Recognition of a bacterial sulfur carrier protein by an antibody Fv

A phenylalanine stands on a strand of the bacterial molybdopterin synthase sulfur carrier subunit, amid leucine, alanine and isoleucine side chains and just ahead of a glycine in a loop. This surface is the target for a ranked series of antibody Fv variants. All structures and binding outcomes here are computed predictions, and none comes from an experiment.

Target sequence: MIKISLLFFGIATDLVGNSSLTITIPSNTSVQELRQLLTTKFPNLKQITSYAVAVNEEYASKETILTANDTVAIIPPVSGG

Starting design: VH: EVQLVESGAEVKKPGSSVKVSCKASGYGRTFLFIHWVRQAPGQGLEWMGGIIPIFGSAYYAQKFQGRVTITADESTSTAYMELSSLRSEDTAVYYCARLKFQPGGSLDVWGQGTTVTVSS VL: QSALTQPASVSGSLGQSVTISCTGTSSDVRNFRNVSWYQQHPGKAPNLMIYETTRASGVSNRFSGSKSGNTASLTISGLQAEDEADYYCSSVANNTYVVFGGGTKLTVL

A model of the two together, with the target as the first chain:
């Protein structure tokens, strides 16, 4: 198990109820697996059809493997003001 | 090391538009959340809006909704702010700044500022 | 109008300490978070000094930030002549929407 920091932007903040969180995830979790975990933990995230993921200030692919103390940004497209 | 370089000073007539550019350099694959902040002479900082270039998604302070358009060209790492229907009170220095990915959020890198003067 | 209130000016003598306050005006304290402090010298872009209570890289330990309830404070100890500048607080909602305080002019006597 490893800890990571999540940063939520825009509407994702409202859908999750926080601008930042620390969560514990299995070792060797990919970004794709993280997306699935986030949808399970925060079902309201289903309301956005896509969002970008950045890991330590670099956009990540779905195959990117998370490591302990990574900072992971959840960046939805802006919808409505 | 990230740097933001803005376009040169502008002198504009009332009723016209101005478009200021902000080019990022020293930046890898990480995207910049570019924000725009202006400062009229002798006045404080006023946030105008920002953009997420990967989606082309801009967001605006309510005061500027309808007059400001923020765009970006990811291929050149350049953001743009266009302010229309200019008035004399739009005379200001216009800054671009990066919102850094960190808890708390912060504008940690700033452009040098673009002076826009609106006069008849 | 700014949703963040700062005193218009503060002053202090060389070597002393000064504190600049920044107060959120929203009734919901949760809307007063992610506070940062910027220093601006005349004719220059603002410079990030403090985000939350953390000093930005390269910022002297004479600068410290704190927050209690809906008030954040920037404290500058050991005042030096170059500390004379304008200081702005900011608050960030949803890591996206920014608001600035009205600014505080620091005069070093």
């Amino acid at each position: 198990m490893i800890k990571i920091s999540l940063l939520f932007f825009g509407i994702a903040t409202d859908l999750v109820g926080n601008s930042s969180l620390t969560i514990t995830i299995p070792s060797n979790t990919s970004v794709q697996e993280l997306r699935q975990l986030l949808t399970t933990k925060f079902p309201n995230l289903k309301q956005i059809t896509s969002y970008a993921v950045a890991v330590n200030e670099e956009y990540a692919s779905k195959e990117t493997i998370l490591t302990a103390n990574d900072t992971v940004a959840i960046i939805p497209p802006v919808s409505g003001g | 090391e990230v740097q933001l370089v803005e376009s040169g000073a502008e002198v504009k007539k009332p009723g016209s538009s101005v478009k200021v550019s902000c080019k990022a350099s020293g930046y890898g694959r990480t995207f910049l959340f570019i924000h725009w902040v202006r400062q009229a002479p002798g006045q404080g900082l006023e946030w105008m809006g920002g953009i997420i270039p990967i989606f082309g998604s801009a967001y605006y302070a309510q005061k500027f909704q309808g007059r400001v358009t923020i765009t970006a060209d990811e291929s050149t790492s350049t953001a743009y702010m266009e302010l229309s229907s200019l008035r004399s009170e739009d005379t200001a220095v216009y800054y671009c700044a990066r919102l850094k990915f960190q808890p708390g959020g912060s504008l940690d890198v700033w452009g040098q500022g673009t002076t826009v003067t609106v006069s008849s | 109008q700014s949703a963040l209130t700062q005193p218009a000016s503060v002053s202090g003598s060389l070597g002393q300490s000064v504190t600049i306050s920044c107060t959120g005006t929203s009734s919901d304290v949760r809307n007063f978070r992610n506070v940062s402090w910027y220093q601006q010298h005349p004719g220059k872009a603002p410079n990030l000094m403090i985000y939350e209570t953390t000093r930005a890289s390269g910022v002297s330990n004479r600068f410290s930030g704190s927050k209690s309830g809906n008030t954040a404070s920037l404290t500058i100890s050991g005042l030096q002549a170059e500390d004379e500048a304008d200081y702005y607080c900011s608050s960030v909602a949803n890591n996206t929407y920014v608001v600035f305080g009205g600014g505080t002019k620091l005069t070093v006597l």

Residues are numbered sequentially along each chain, not by an antibody convention. In the starting design, the phenylalanine, target F9, meets heavy-chain F33 and F101 and light-chain N95. Heavy-chain I52, F55 and S57 cover the target from I75 to V78, while light-chain N94, N95 and T96 form hydrogen bonds to its backbone. Each design adds one mutation to the incumbent, the best design so far, and is compared with it.

When it comes to heavy-chain F101→R, predicted binding gets far worse. The phenylalanine, in CDR-H3, lies against target F9, A54, E57, A73 and I75, a mostly nonpolar patch. The arginine design cannot be placed reliably, so its contacts are unknown, but burying a charge on this patch is probably costly. The starting design remains the incumbent.

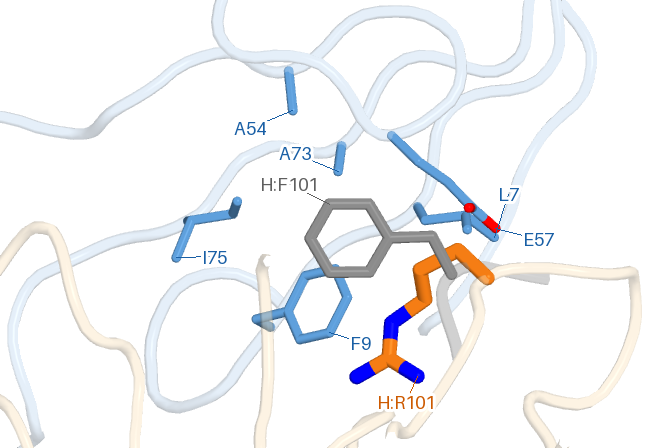
Heavy-chain F101→R, with the old side chain in gray, the new one in orange, and target L7, F9, A54, E57, A73 and I75 in blue. Here and below, any dashes link polar atoms that lie close in one sampled model; the text goes by what most predictions agree on, which may be fewer bonds.

In this binder, light-chain N94→Y makes little difference to modelled binding. The CDR-L3 asparagine touches target G10 and T13 and shares a backbone hydrogen bond with G10, whereas tyrosine keeps only T13. Elsewhere, heavy-chain F101 gains a backbone hydrogen bond to target E57, heavy-chain K100 loses its salt bridge to that residue, and heavy-chain F33 leaves target I75. The lost contacts seem dispensable or compensated, and the mutation is not kept.

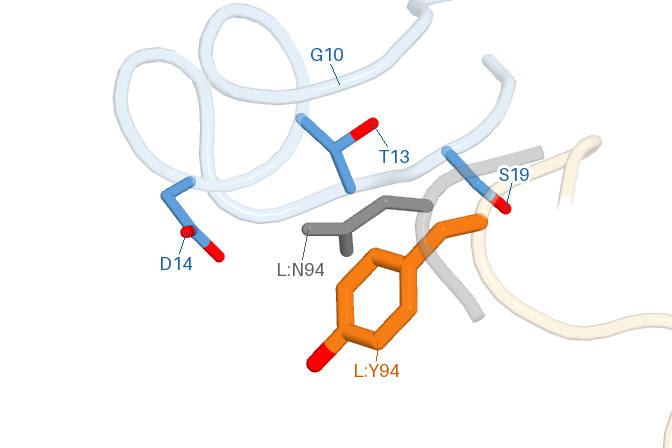
Light-chain N94→Y beside target G10, T13, D14 and S19.

The model estimates that heavy-chain Q102→K boosts binding. Both side chains merely graze target L7 from CDR-H3. Heavy-chain I52 and P103 pick up target V78 and S20, respectively, while heavy-chain K100 loses its salt bridge with target E57 and heavy-chain F101 loses target F9. These mixed shifts do not explain the gain. The design becomes the incumbent.

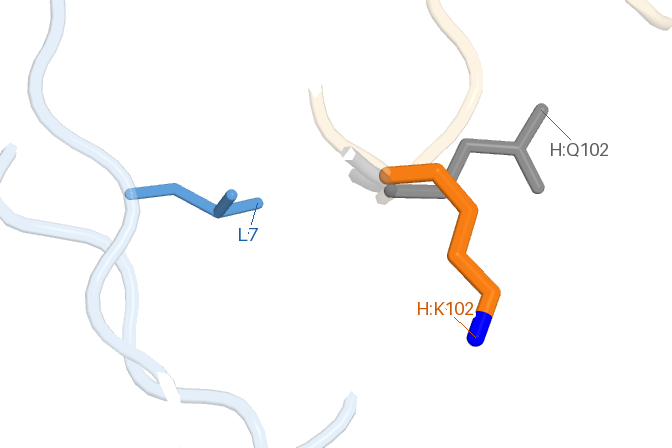
Heavy-chain Q102→K beside target L7.

With light-chain R33→E, predicted binding gets better. The CDR-L1 arginine has no consistent partner on the target, and the glutamate only brushes target S19. A shorter, acidic side chain may suit this edge of the site, though so faint a contact cannot establish the cause. The mutation is carried forward alongside heavy-chain K102.

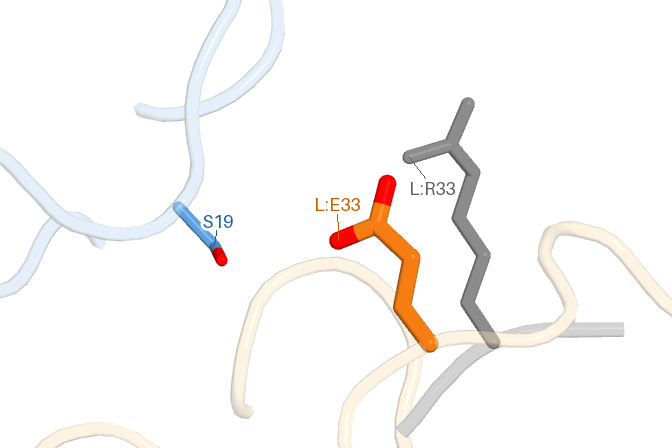
Light-chain R33→E beside target S19.

Heavy-chain F101→M does not appreciably alter computed binding. In the incumbent the ring rests on target A54, N56, E57, T71 and A73. Methionine retains A54, E57 and A73 and adds a backbone hydrogen bond to E57. The salt bridge from heavy-chain K100 to target E57 returns, while heavy-chain L99 loses target F9. Taken with the arginine result, this suggests that the position needs nonpolar bulk but not necessarily a ring. The incumbent keeps its phenylalanine.

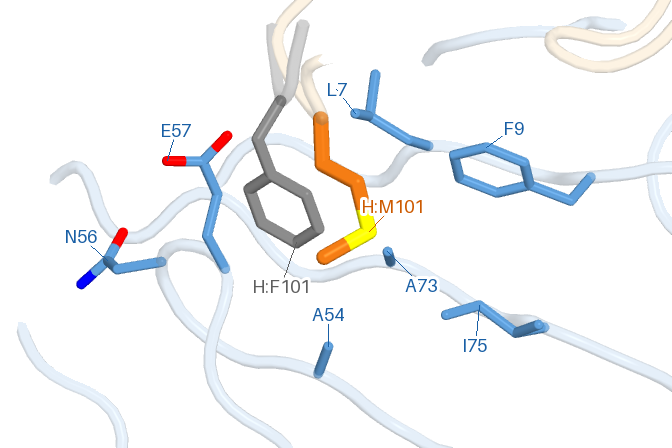
Heavy-chain F101→M with target L7, F9, A54, N56, E57, A73 and I75.

By the model's estimate, heavy-chain K102→S leaves binding about the same. Lysine makes glancing contact with target L7 and T71, and serine only with L7. Farther away, heavy-chain Y60 gains a backbone hydrogen bond with target G80, and light-chain Y97 meets target V78. Since a small neutral residue does as well, positive charge is unlikely to explain the earlier advantage over glutamine. Lysine stays.

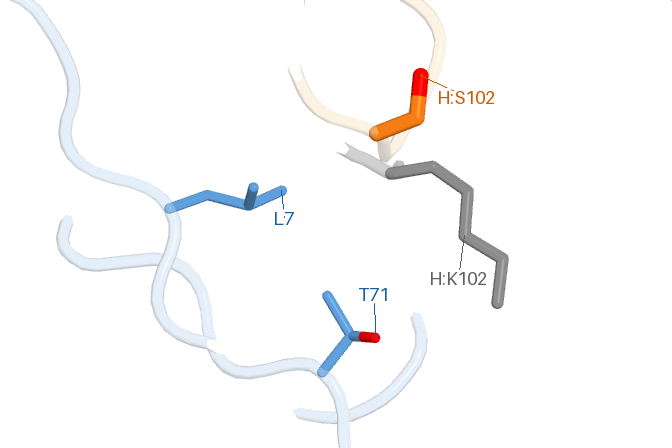
Heavy-chain K102→S beside target L7 and T71.

When it comes to heavy-chain F33→W, predicted binding gets worse. This CDR-H1 phenylalanine spans target F9 and I75, but tryptophan reaches only F9. Its neighbours also lose ground: heavy-chain R29 parts from target E57, and heavy-chain L32 from target E57 and Y59. The larger ring may fit poorly enough to displace the loop. The mutation is dropped.

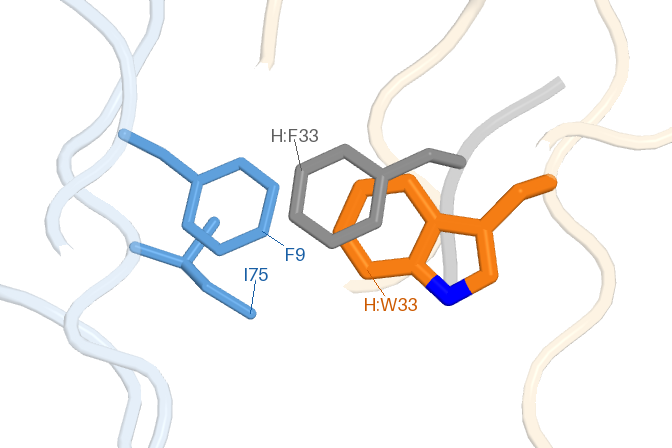
Heavy-chain F33→W with target F9 and I75.

In this binder, heavy-chain G105→I greatly boosts predicted binding. Glycine offers no side chain and makes no lasting contact, whereas isoleucine reaches from CDR-H3 onto target F9. Heavy-chain F101 also gains target L7 and F9, and heavy-chain K100 settles against target E57. In exchange, heavy-chain R29, L99 and P103 release target E57, F9 and L7, respectively. The branched hydrocarbon plausibly fills a gap beside the target's ring and makes the nonpolar cluster more continuous. This design becomes the incumbent.

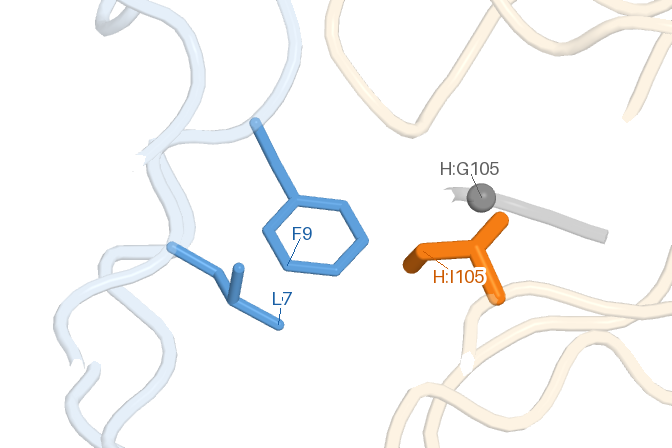
Heavy-chain G105→I with target L7 and F9.

The model estimates that heavy-chain I54→F scarcely changes binding. The CDR-H2 isoleucine leans on target Y59. Phenylalanine keeps that contact and extends to target A52, while light-chain T96 loses its packing against target G10. There appears to be room for a ring here but no net reward, and isoleucine is retained.

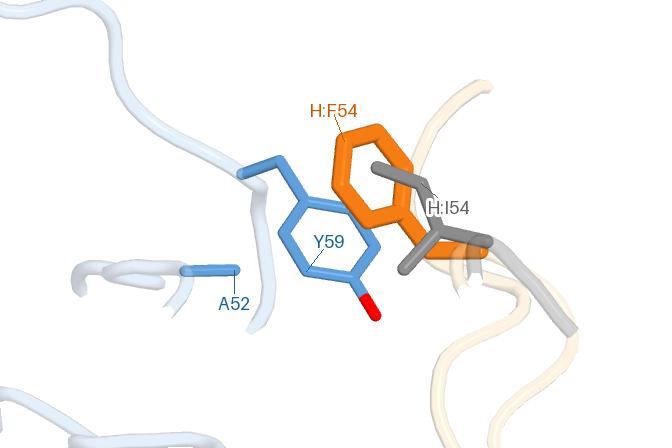
Heavy-chain I54→F with target A52 and Y59.

With light-chain N95→S, computed binding gets far worse. The CDR-L3 asparagine forms hydrogen bonds to the backbone of target F8 and S19 while resting against F9. Serine preserves the F8 bond and the F9 contact but loses S19. Heavy-chain I105 also comes off target F9, and light-chain T96 and Y97 no longer pack against target G10. The amide probably bridges two stretches of target backbone that the shorter serine cannot span, steadying the surrounding interface. The incumbent stands.

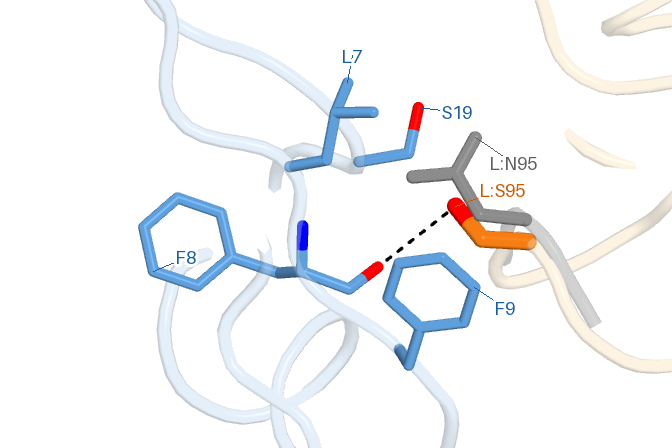
Light-chain N95→S with target L7, F8, F9 and S19.

Heavy-chain K100→N has little effect on predicted binding. In the incumbent this CDR-H3 lysine lies along target E57 without a salt bridge, and the shorter asparagine hardly reaches it. Neither the contact nor the positive charge seems to contribute much, despite the acidic neighbour. The mutation is not adopted.

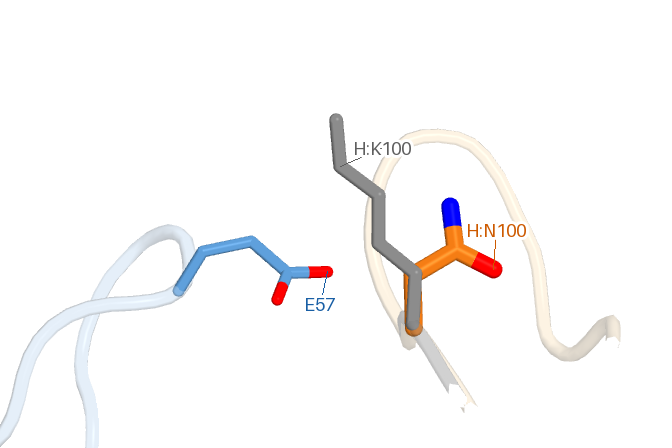
Heavy-chain K100→N beside target E57.

By the model's estimate, heavy-chain R29→S leaves binding essentially unchanged. The CDR-H1 arginine rests against target E58, while serine only skims target E57 and E58. This acidic loop again appears indifferent to the loss of a basic partner, perhaps because water competes well for its charges. Arginine remains.

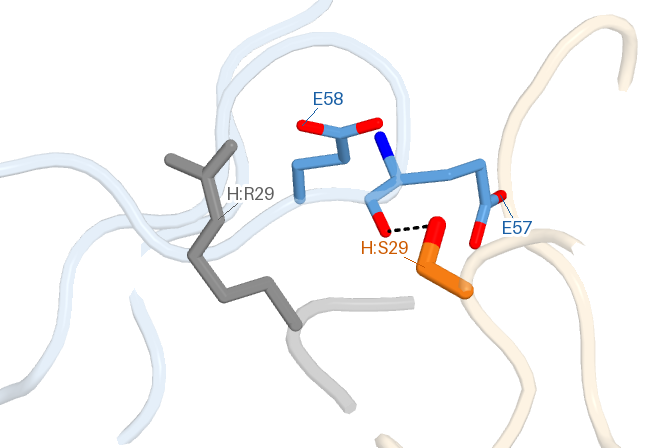
Heavy-chain R29→S beside target E57 and E58, with the old binder laid onto the new pose.

When it comes to light-chain N94→K, predicted binding stays about where it is. In the incumbent, asparagine touches target G10 and T13 and forms hydrogen bonds to G10 and D14. Lysine keeps that packing and the backbone-to-backbone bond with G10, gives up the side-chain bond to G10, and lies against D14 in a salt bridge. Light-chain T96 also loses its packing on target G10. The ion pair seems only to offset what is lost, so asparagine stays.

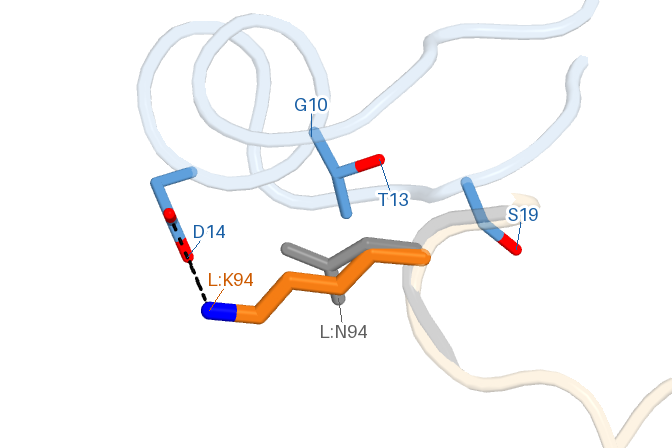
Light-chain N94→K with target G10, T13, D14 and S19.

In this binder, heavy-chain K102→R does not noticeably alter modelled binding. The incumbent's lysine now lies against target N56 and T71, with hydrogen bonds to N56, to the backbone of target N69, and from its own backbone to target E57. Arginine reproduces all but the N69 bond, which therefore appears to matter little. The incumbent is unchanged.

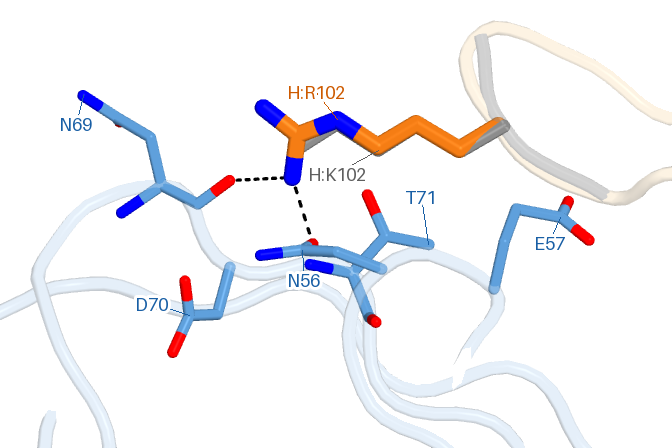
Heavy-chain K102→R with target N56, E57, N69, D70 and T71.

The model estimates that heavy-chain I54→M leaves binding much the same. Methionine meets target Y59 just as isoleucine does. With phenylalanine also tolerated, this position seems to accept nonpolar side chains of quite different shapes. Isoleucine is kept.

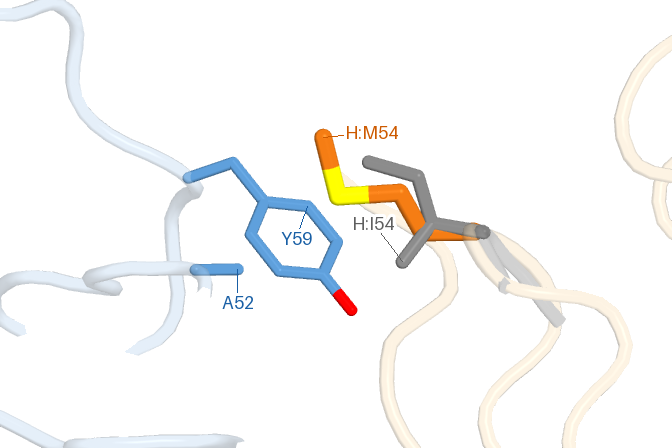
Heavy-chain I54→M with target A52 and Y59.

With heavy-chain K102→Y, predicted binding stays roughly level. Tyrosine gives up lysine's hydrogen bonds to target N56 and N69, but it lies against target N56, E57 and T71 and keeps the backbone bond to E57. That bond needs no particular side chain, which may contribute to the tolerance here, although it does not explain why glutamine ranks lower. Lysine is retained.

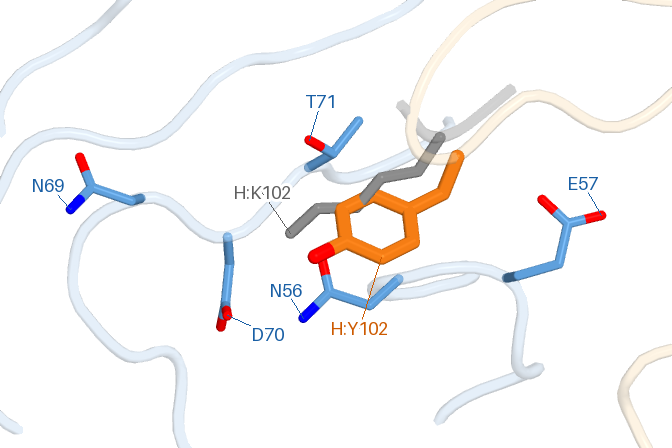
Heavy-chain K102→Y with target N56, E57, N69, D70 and T71.

The best design of the series carries heavy-chain Q102→K and G105→I with light-chain R33→E. Its predicted binding is far better than that of the starting design, and its interface, in which light-chain E33 forms a hydrogen bond to target S19, is modelled with confidence.

Final design: VH: EVQLVESGAEVKKPGSSVKVSCKASGYGRTFLFIHWVRQAPGQGLEWMGGIIPIFGSAYYAQKFQGRVTITADESTSTAYMELSSLRSEDTAVYYCARLKFKPGISLDVWGQGTTVTVSS VL: QSALTQPASVSGSLGQSVTISCTGTSSDVRNFENVSWYQQHPGKAPNLMIYETTRASGVSNRFSGSKSGNTASLTISGLQAEDEADYYCSSVANNTYVVFGGGTKLTVL

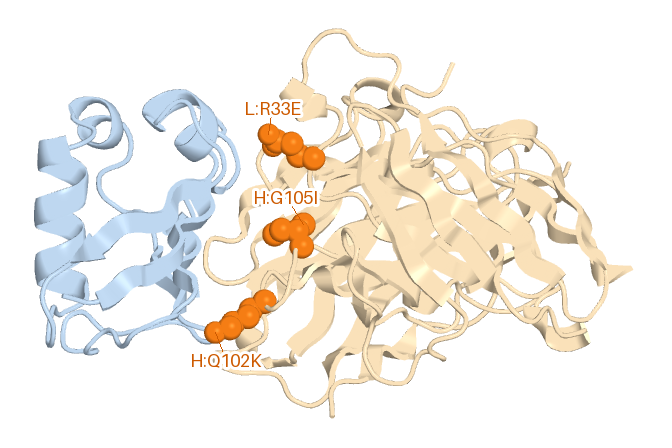
The whole final complex, with the target in pale blue, the binder in pale orange, and the side chains that differ from the start as orange spheres.

The predictions favor a binder that surrounds target F9 and the neighbouring strand surface with well-fitted nonpolar side chains: isoleucine at heavy-chain 105, phenylalanine or methionine at heavy-chain 101, and phenylalanine at heavy-chain 33. Beside this cluster they favor asparagine at light-chain 95, linking the backbone of target F8 and S19, and glutamate over arginine at light-chain 33. Heavy-chain I52, F55 and S57 continue to cover target I75 to V78, though no mutation tests their importance.

There is more freedom at heavy-chain 29, 54 and 100 and at light-chain 94, where the substitutions tried bring no clear predicted change. At heavy-chain 102, lysine ranks above glutamine, but serine, arginine and tyrosine each do about as well as lysine. What the predictions disfavor lies mostly around target F9: a charged arginine at heavy-chain 101, a bulky tryptophan at heavy-chain 33, a short serine at light-chain 95, and the absence of a side chain at heavy-chain 105.